# Designing a nanobody against a bacterial RNA helicase

Target, a bacterial RNA helicase (possibly one domain of it): MFFVQLNKWFHINCLSKIGGYMKILKLMLDFGEGPICTEYFDEEKGRLLTGIEKVDNDKELWDINETIQELFTSYYHFDYNDQACFFDEEQEKKDKYKMLALLEKLKKRLYEINDGSFEIDDKETERVKNL

Starting nanobody, numbered sequentially along the chain: QVQLVESGGGLVQTGDSLRLSCAASGRTSSIKTMGWFRQAPGKERELVAAIILLGNITYYADFAKGRFTISRDNAKNMLYLRMSSLKPEDTAVYYCAAGARSKFSDDPGEYVYWGQGTQVTVSS

Predicted complex (target, then binder):
Amino acid sequence: MFFVQLNKWFHINCLSKIGGYMKILKLMLDFGEGPICTEYFDEEKGRLLTGIEKVDNDKELWDINETIQELFTSYYHFDYNDQACFFDEEQEKKDKYKMLALLEKLKKRLYEINDGSFEIDDKETERVKNL
Amino acid sequence: QVQLVESGGGLVQTGDSLRLSCAASGRTSSIKTMGWFRQAPGKERELVAAIILLGNITYYADFAKGRFTISRDNAKNMLYLRMSSLKPEDTAVYYCAAGARSKFSDDPGEYVYWGQGTQVTVSS
């Protein structure tokens, strides 16, 4: 188990546009975030959104997303005295198959709702396969 | 629809301690990170300290390390900044801020809610 310090973050744009006609939806995990990457906070709705209406409004998709996010976030263990955390690499390896199944479920739902208006940039499935 | 209200600022002398408070109200479930910024006259607003609510993980700017302590009371929706060994260069308006992402950022644009600020003045 390695020590991982939470560092100051550059804002990562999780949603990229290509030519303004096709949106790229990035899938990427981080502590307390992802896999669906959001772009902005909507004050009226009180939550972070992708800006892709079919994605933002699909309840089933966000339920799956929350399950994956909670699983991934559970790998972080904190040492409050040193302001450091441990990432449990061994637990992530043990959960490899479970995470791959959840990621597949998420992508299947994304495929079902995609009317051709966005593409998926999956930064996680290949990483998890190689654990 | 979150309101942040700071209190506890004032005039103190070099070497004194002071505790700032920030009361959060409204739809606070959207908040993932809280922090303190400060802005001295003629300077940019700068991060002092932050806390990620999931896990109560804290971050301090270099000038604050060893002197300032950020803390939170979840039951009261209160954020605190205890400042000790205060110096004249700590004179600033102190702002409570809240972000919707579980990450530290020194970019004020990453914080979606702000208080009105409380003045801290440290005399020599």
């Amino acid at each position: 188990m390695f020590f991982v310090q939470l560092n100051k973050w550059f804002h990562i744009n999780c949603l990229s546009k290509i030519g303004g006609y096709m949106k790229i939806l990035k899938l990427m995990l981080d502590f307390g975030e992802g896999p669906i990457c959001t772009e902005y906070f909507d004050e009226e709705k009180g939550r972070l959104l992708t800006g892709i209406e079919k994605v933002d409004n699909d309840k089933e998709l966000w339920d799956i997303n929350e399950t994956i996010q909670e699983l991934f976030t559970s790998y972080y263990h904190f040492d409050y005295n040193d302001q450091a955390c441990f990432f449990d690499e061994e637990q992530e390896k043990k959960d490899k198959y479970k995470m791959l199944a959840l990621l597949e479920k998420l992508k299947k739902r994304l495929y079902e709702i995609n009317d051709g208006s966005f593409e998926i940039d999956d930064k996680e499935t290949e990483r998890v396969k190689n654990l | 629809q979150v309101q942040l209200v700071e209190s506890g600022g004032g005039l103190v002398q070099t070497g004194d301690s002071l505790r700032l408070s920030c009361a959060a109200s409204g739809r606070t479930s959207s908040i993932k990170t809280m922090g303190w910024f400060r802005q001295a006259p003629g300077k940019e607003r700068e991060l002092v300290a932050a806390i990620i609510l999931l896990g109560n993980i804290t971050y301090y700017a270099d000038f604050a390390k060893g002197r300032f302590t950020i803390s939170r009371d979840n039951a009261k929706n209160m954020l605190y900044l205890r400042m000790s060994s205060l110096k004249p260069e700590d004179t600033a308006v102190y702002y409570c801020a809240a972000g919707a992402r579980s990450k530290f950022s020194d970019d004020p644009g990453e914080y979606v809610y702000w208080g009105q600020g409380t003045q801290v003045t440290v005399s020599s």

All structures and binding outcomes here are computed predictions, not measurements.

## 1. Arg101 to Asn

Problem: Is the mutant with Arg101 to Asn, in the binder's CDR3, worth pursuing for binding?

Solution: No, it is predicted to bind far worse. Arg101 forms a salt bridge with the target's Glu33, hydrogen-bonds to Thr38 and rests against Leu48. With Asn, which probably lacks the necessary reach and charge, no reliable complex emerges. The starting design remains the running best.

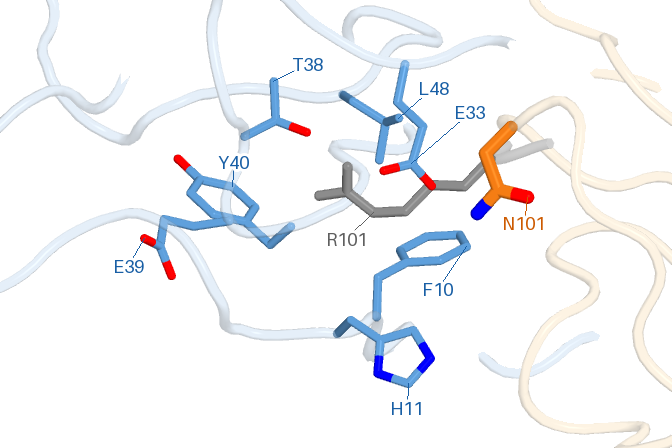
Arg101 to Asn near the target's Glu33, Thr38 and Leu48, with the old side chain gray, the new one orange and target residues blue. Each close-up shows one of several predicted models, with close polar atoms joined by dashes; the discussion ignores those that don't recur across predictions.

## 2. Arg101 to Pro

Problem: Is Arg101 to Pro expected to increase affinity for the target?

Solution: No, a large decrease is expected, and the binder's placement is again uncertain. Proline's ring offers neither a charge for the target's Glu33 nor a hydrogen-bond donor for Thr38, and may also constrain CDR3. Arg101 stays.

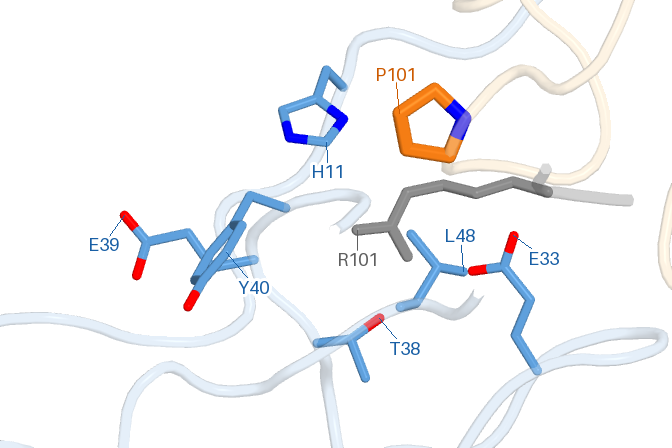
Arg101 to Pro, laid onto the earlier design's pose, near the target's Glu33, Thr38 and Leu48.

## 3. Ser102 to Asn

Problem: Does Ser102 to Asn, in CDR3, make the binder bind better?

Solution: Yes, predicted binding goes up. Like Ser, Asn touches the target's Phe31 and bonds through its backbone to Glu33, but it adds a hydrogen bond to the Gly32 backbone. The longer amide probably suits this target loop. Elsewhere, binder Lys103 gains a salt bridge with target Asp30, and binder Gln1 meets target Glu43. This mutant becomes the running best.

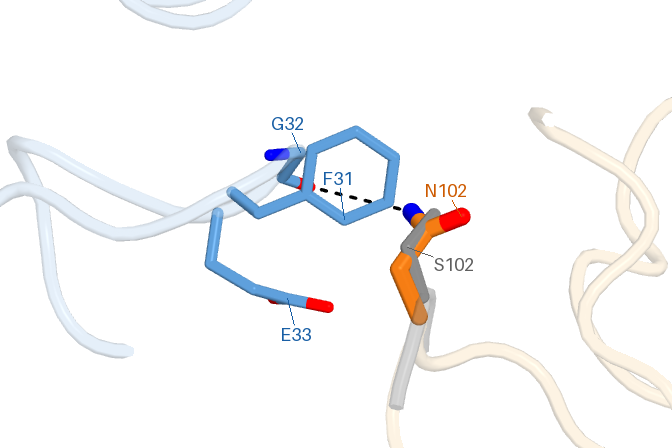
Ser102 to Asn beside the target's Phe31, Gly32 and Glu33.

## 4. Glu110 to Lys

Problem: Is binding lost with Glu110 to Lys, in CDR3?

Solution: No, a gain is predicted. Glu110 has no lasting contact with the target, whereas Lys lies against the target's helical Phe10. Lysine's long hydrocarbon stem can cover an aromatic ring, and the charge reversal may also help near a site with acidic residues. Lys110 joins Asn102 in the running best.

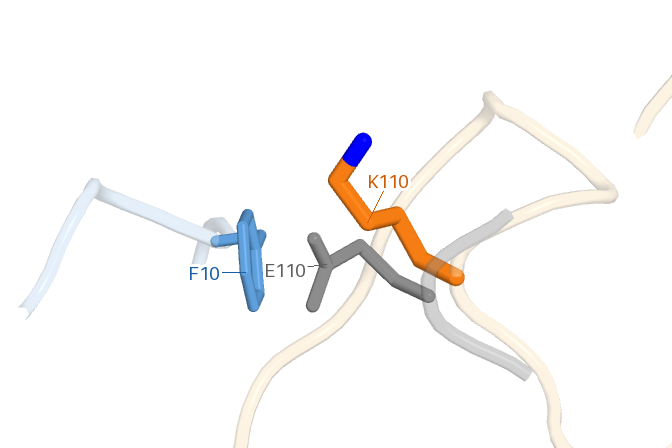
Glu110 to Lys beside the target's Phe10.

## 5. Lys103 to Thr

Problem: Does Lys103 to Thr, in CDR3, impair binding?

Solution: Yes, modelled binding is impaired. Lys103 runs along the target's Lys8, Trp9 and Phe10, hydrogen-bonds to the Asn7 backbone and pairs with Asp30. Short, neutral Thr only grazes Trp9, and binder Phe104 and Asp106 lose contacts with the same helix. Both length and positive charge probably matter, and Lys103 is kept.

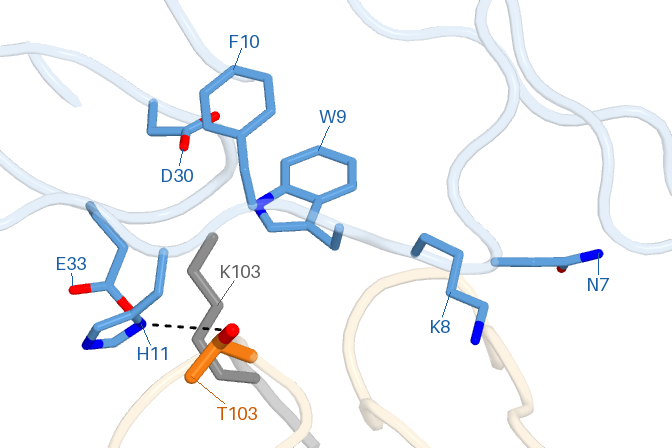
Lys103 to Thr near the target's Asn7, Lys8, Trp9, Phe10 and Asp30.

## 6. Ala100 to Pro

Problem: Does Ala100 to Pro, in CDR3, strengthen or weaken the complex?

Solution: Neither, according to the prediction. Both residues sit against Phe41 and Leu48 on the target's strands, so either small nonpolar side chain appears to serve. The running best keeps Ala100.

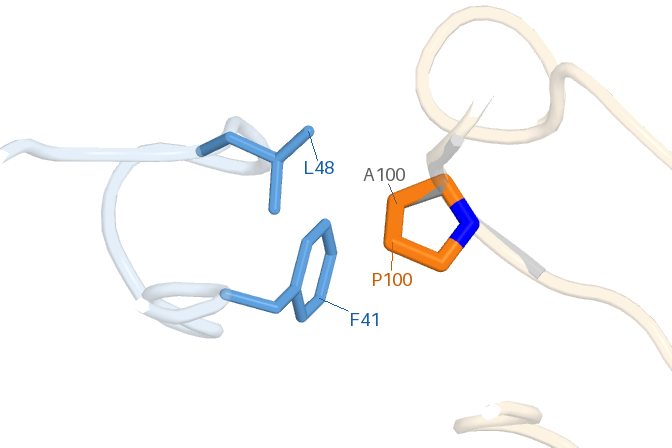
Ala100 to Pro against the target's Phe41 and Leu48.

## 7. Leu54 to Tyr

Problem: Is the mutant with Leu54 to Tyr, in CDR2, worth pursuing for binding?

Solution: No, it is predicted to bind worse. Tyr touches the target's Phe31 and Thr73 just as Leu does, so the local contacts do not explain the decline. Binder Arg27 loses its contact with target Gly46, perhaps because the larger ring shifts the nanobody. Leu54 stays.

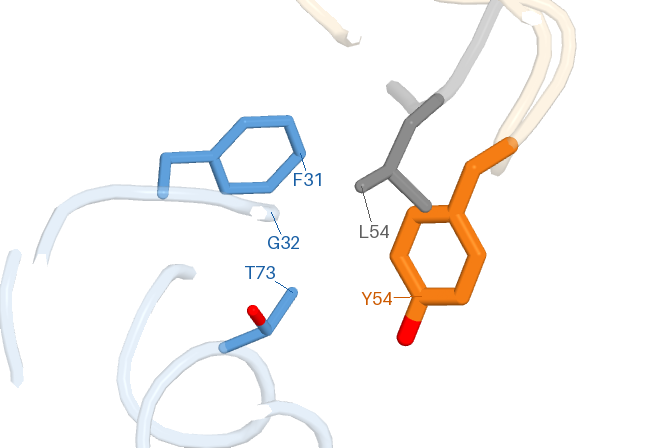
Leu54 to Tyr beside the target's Phe31 and Thr73.

## 8. Lys103 to Asp

Problem: Is Lys103 to Asp expected to increase affinity?

Solution: No, a decrease is expected. Asp touches only the target's His11, giving up lysine's contacts from Asn7 to Phe10 and its salt bridge with Asp30, which a negative charge may repel. Binder Gly55 gains a backbone hydrogen bond to target Tyr80, but binder Arg27 loses target Lys45 and Gly46, and binder Arg101 loses target Phe10. The mutation is dropped.

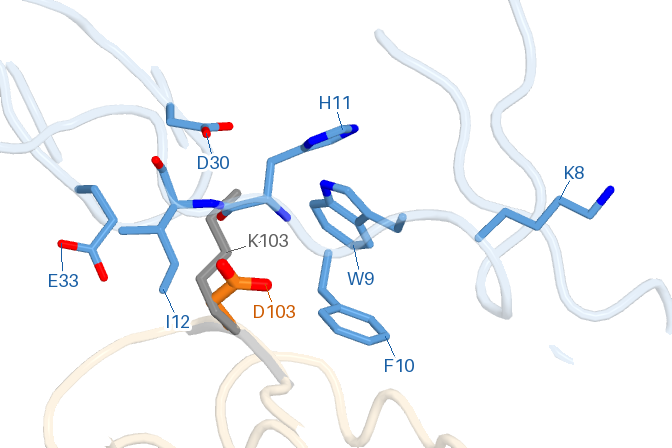
Lys103 to Asp near the target's Trp9, Phe10, His11 and Asp30.

## 9. Leu54 to Ala

Problem: Does Leu54 to Ala make the binder bind better?

Solution: No, it binds worse in the model. Ala still meets the target's Phe31 but no longer reaches Thr73. Taken with the Tyr mutant, this suggests that a medium-sized hydrophobic side chain fits best. Leu54 is retained.

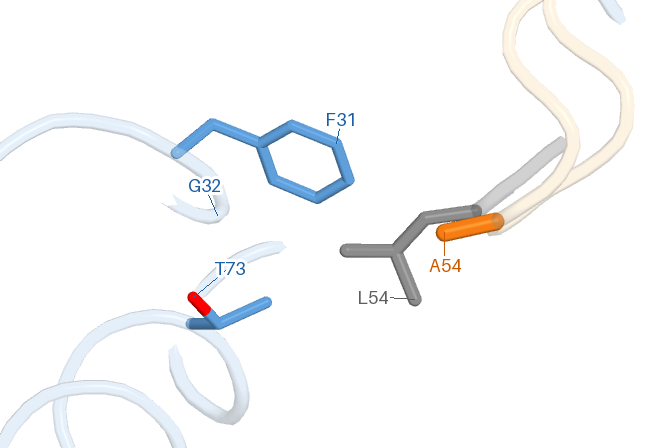
Leu54 to Ala near the target's Phe31 and Thr73.

## 10. Thr58 to Asn

Problem: Is binding lost with Thr58 to Asn, in CDR2?

Solution: No, predicted binding is preserved at about the same level. Thr58 hydrogen-bonds to the target's Gln83, while Asn finds no consistent partner. That bond apparently adds little, as is common when water can take its place. The running best is unchanged.

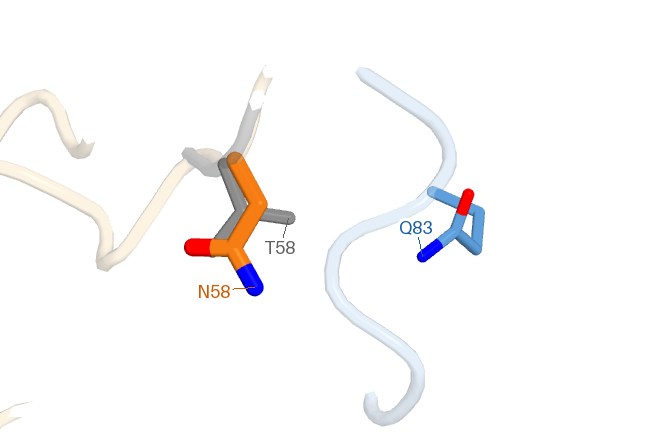
Thr58 to Asn near the target's Gln83.

## 11. Ile57 to Tyr

Problem: Does Ile57 to Tyr, in CDR2, impair binding?

Solution: Yes, it is predicted to. Ile57 nestles against the target's Lys8, Phe31 and Phe78, whereas Tyr contacts Gln83 instead. Binder Arg101 and Lys110 also lose touch with target Phe10. The largely hydrophobic patch seems to suit a compact branched side chain better than a long ring, and Ile57 stays.

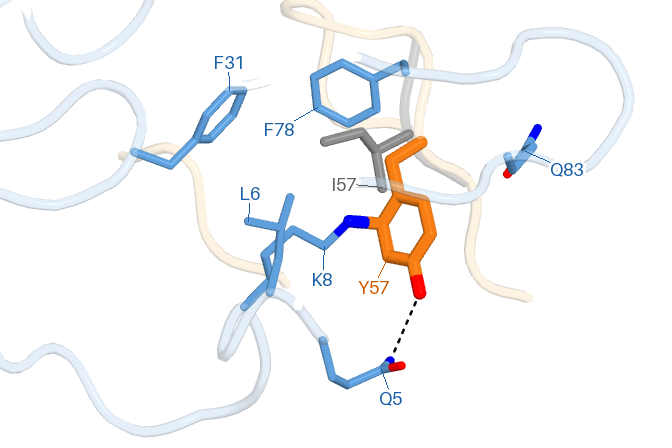
Ile57 to Tyr near the target's Lys8, Phe31, Phe78 and Gln83.

## 12. Arg101 to Ile

Problem: Does Arg101 to Ile strengthen or weaken the complex?

Solution: It greatly weakens the predicted complex, leaving no trustworthy binding arrangement. Ile could in principle suit the target's Phe10 and Leu48, which Arg now touches, but cannot bond to Glu33 or Thr38. With the Asn and Pro mutants, this points to arginine's long, charged side chain as an anchor. Arg101 remains.

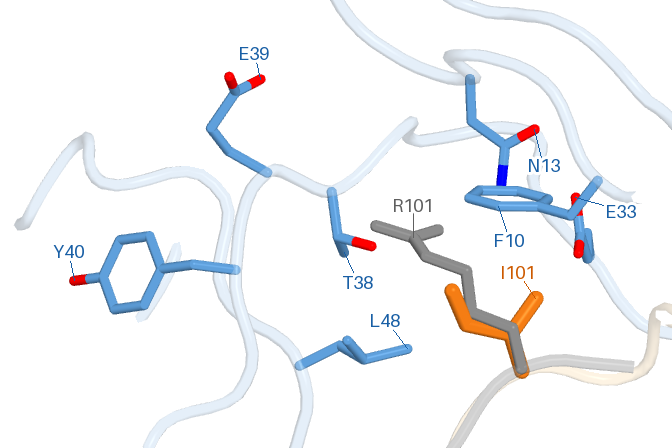
Arg101 to Ile near the target's Phe10, Glu33, Thr38 and Leu48.

## 13. Asp106 to Glu

Problem: Is the mutant with Asp106 to Glu, in CDR3, worth pursuing for binding?

Solution: Yes, it is predicted to bind better. Asp106 rests on the target's Trp9, while Glu merely brushes Phe10, so its own contacts do not explain the gain. A rearrangement may: binder Ile52 and Ile57 now meet target Trp9, and binder Tyr59 meets target Phe10. Meanwhile, binder Arg101 and Lys103 release Phe10, and binder Phe104 leaves target Lys8. Glu106 is carried into the running best.

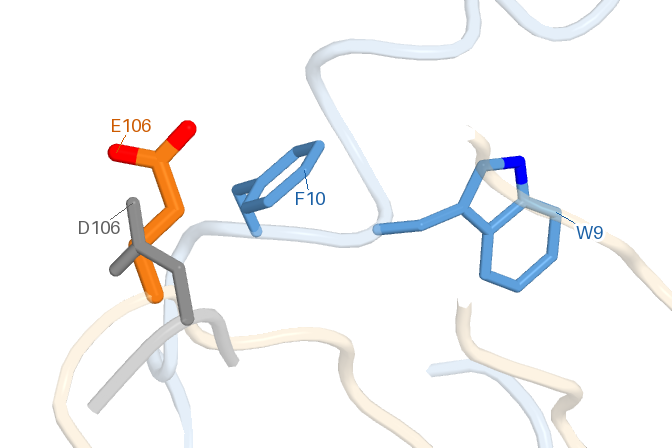
Asp106 to Glu near the target's Trp9 and Phe10.

## 14. Val112 to Leu

Problem: Is Val112 to Leu, in CDR3, expected to increase affinity?

Solution: No, a decrease is expected. Both side chains touch the target's Phe41, but the larger Leu may crowd binder Tyr113, which loses its contact with that ring. Binder Gln1 and Lys103 also part from target Glu43 and His11 respectively, though binder Arg27 gains a hydrogen bond to the Glu43 backbone. Val112 stays.

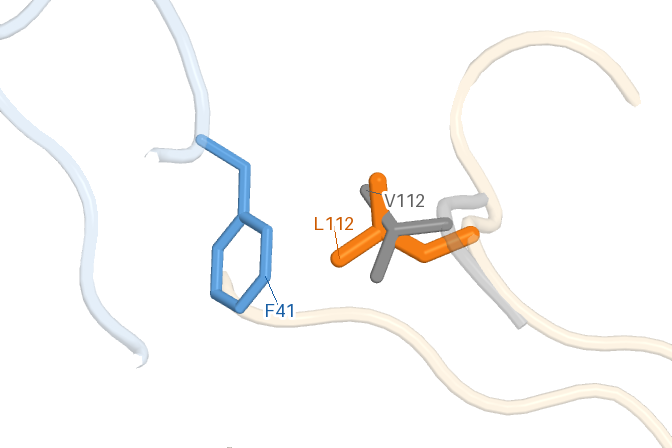
Val112 to Leu against the target's Phe41.

## 15. Phe104 to Leu

Problem: Does Phe104 to Leu, in CDR3, make the binder bind better?

Solution: No, predicted binding falls. Phe104 lies against the target's Trp9 and Phe10 and shares a backbone hydrogen bond with Trp9. Leu touches Asn7 and Trp9, without that bond or Phe10. Binder Ile52, Ile57 and Tyr59 also lose the aromatic pair, despite new contacts elsewhere. The ring of Phe104 probably organizes this cluster, and it is kept.

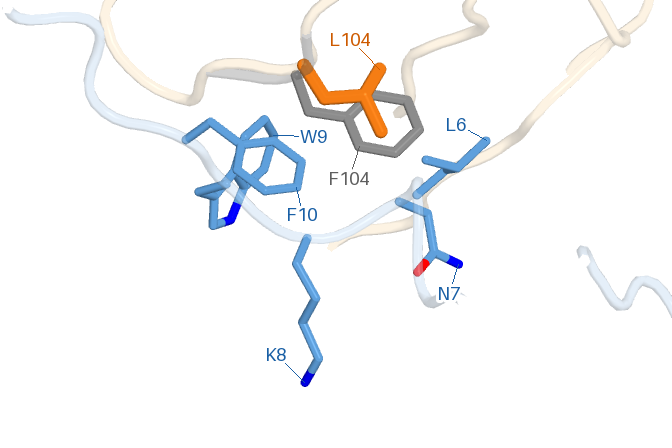
Phe104 to Leu near the target's Asn7, Trp9 and Phe10.

## 16. Ile57 to Arg

Problem: Is binding lost with Ile57 to Arg?

Solution: Yes, computed binding declines. Ile57 now contacts the target's Trp9, Phe31 and Phe78; Arg keeps only Phe78 and adds Leu6. Binder Ile52 and Tyr59 also lose target Trp9 and Phe10. Like Tyr, Arg seems too long and polar for this patch, and its charge finds no salt bridge. Ile57 is retained.

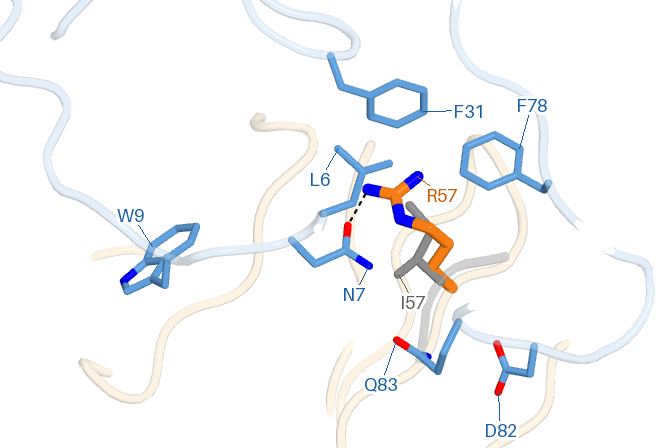
Ile57 to Arg near the target's Leu6, Trp9, Phe31 and Phe78.

## What this target wants from a binder

The overall best design combines Ser102 to Asn, Glu110 to Lys and Asp106 to Glu. It is predicted to bind far better than the starting nanobody, with a confidently modelled interface.

Final sequence: QVQLVESGGGLVQTGDSLRLSCAASGRTSSIKTMGWFRQAPGKERELVAAIILLGNITYYADFAKGRFTISRDNAKNMLYLRMSSLKPEDTAVYYCAAGARNKFSEDPGKYVYWGQGTQVTVSS

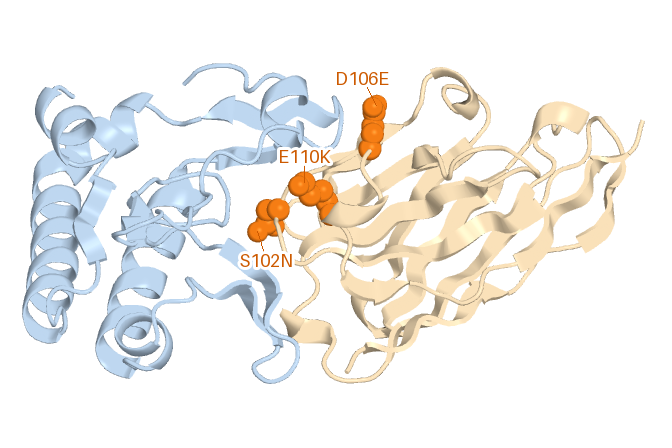
The final complex, with the target pale blue, the binder pale orange and the side chains that differ from the start as orange spheres.

The predictions favor long, positively charged CDR3 side chains facing the target's acidic loop: Arg101 for Glu33 and Thr38, and Lys103 for Asp30. Between them, the binder's Asn102 supplies an amide for the target's Gly32 backbone. They also favor Glu at binder position 106, apparently indirectly, and Lys at 110, which ends up against the target's Ile12.

Around the target's aromatic residues, the predictions favor well-fitted nonpolar groups. Binder Phe104 covers Trp9 and Phe10, helped by Ile52 and Tyr59. Binder Ile57 meets Trp9, Phe31 and Phe78, and binder Leu54 meets Phe31. The target's Phe41 takes the binder's small Ala100 and Val112 alongside Tyr113. Pro at 100 and Asn at 58 are tolerated without predicted benefit.

On these predictions, avoid above all replacing Arg101. Also avoid short neutral or acidic residues at binder position 103, losing the ring at 104, long or polar side chains at 57, much larger or smaller ones at 54, and extra bulk at 112.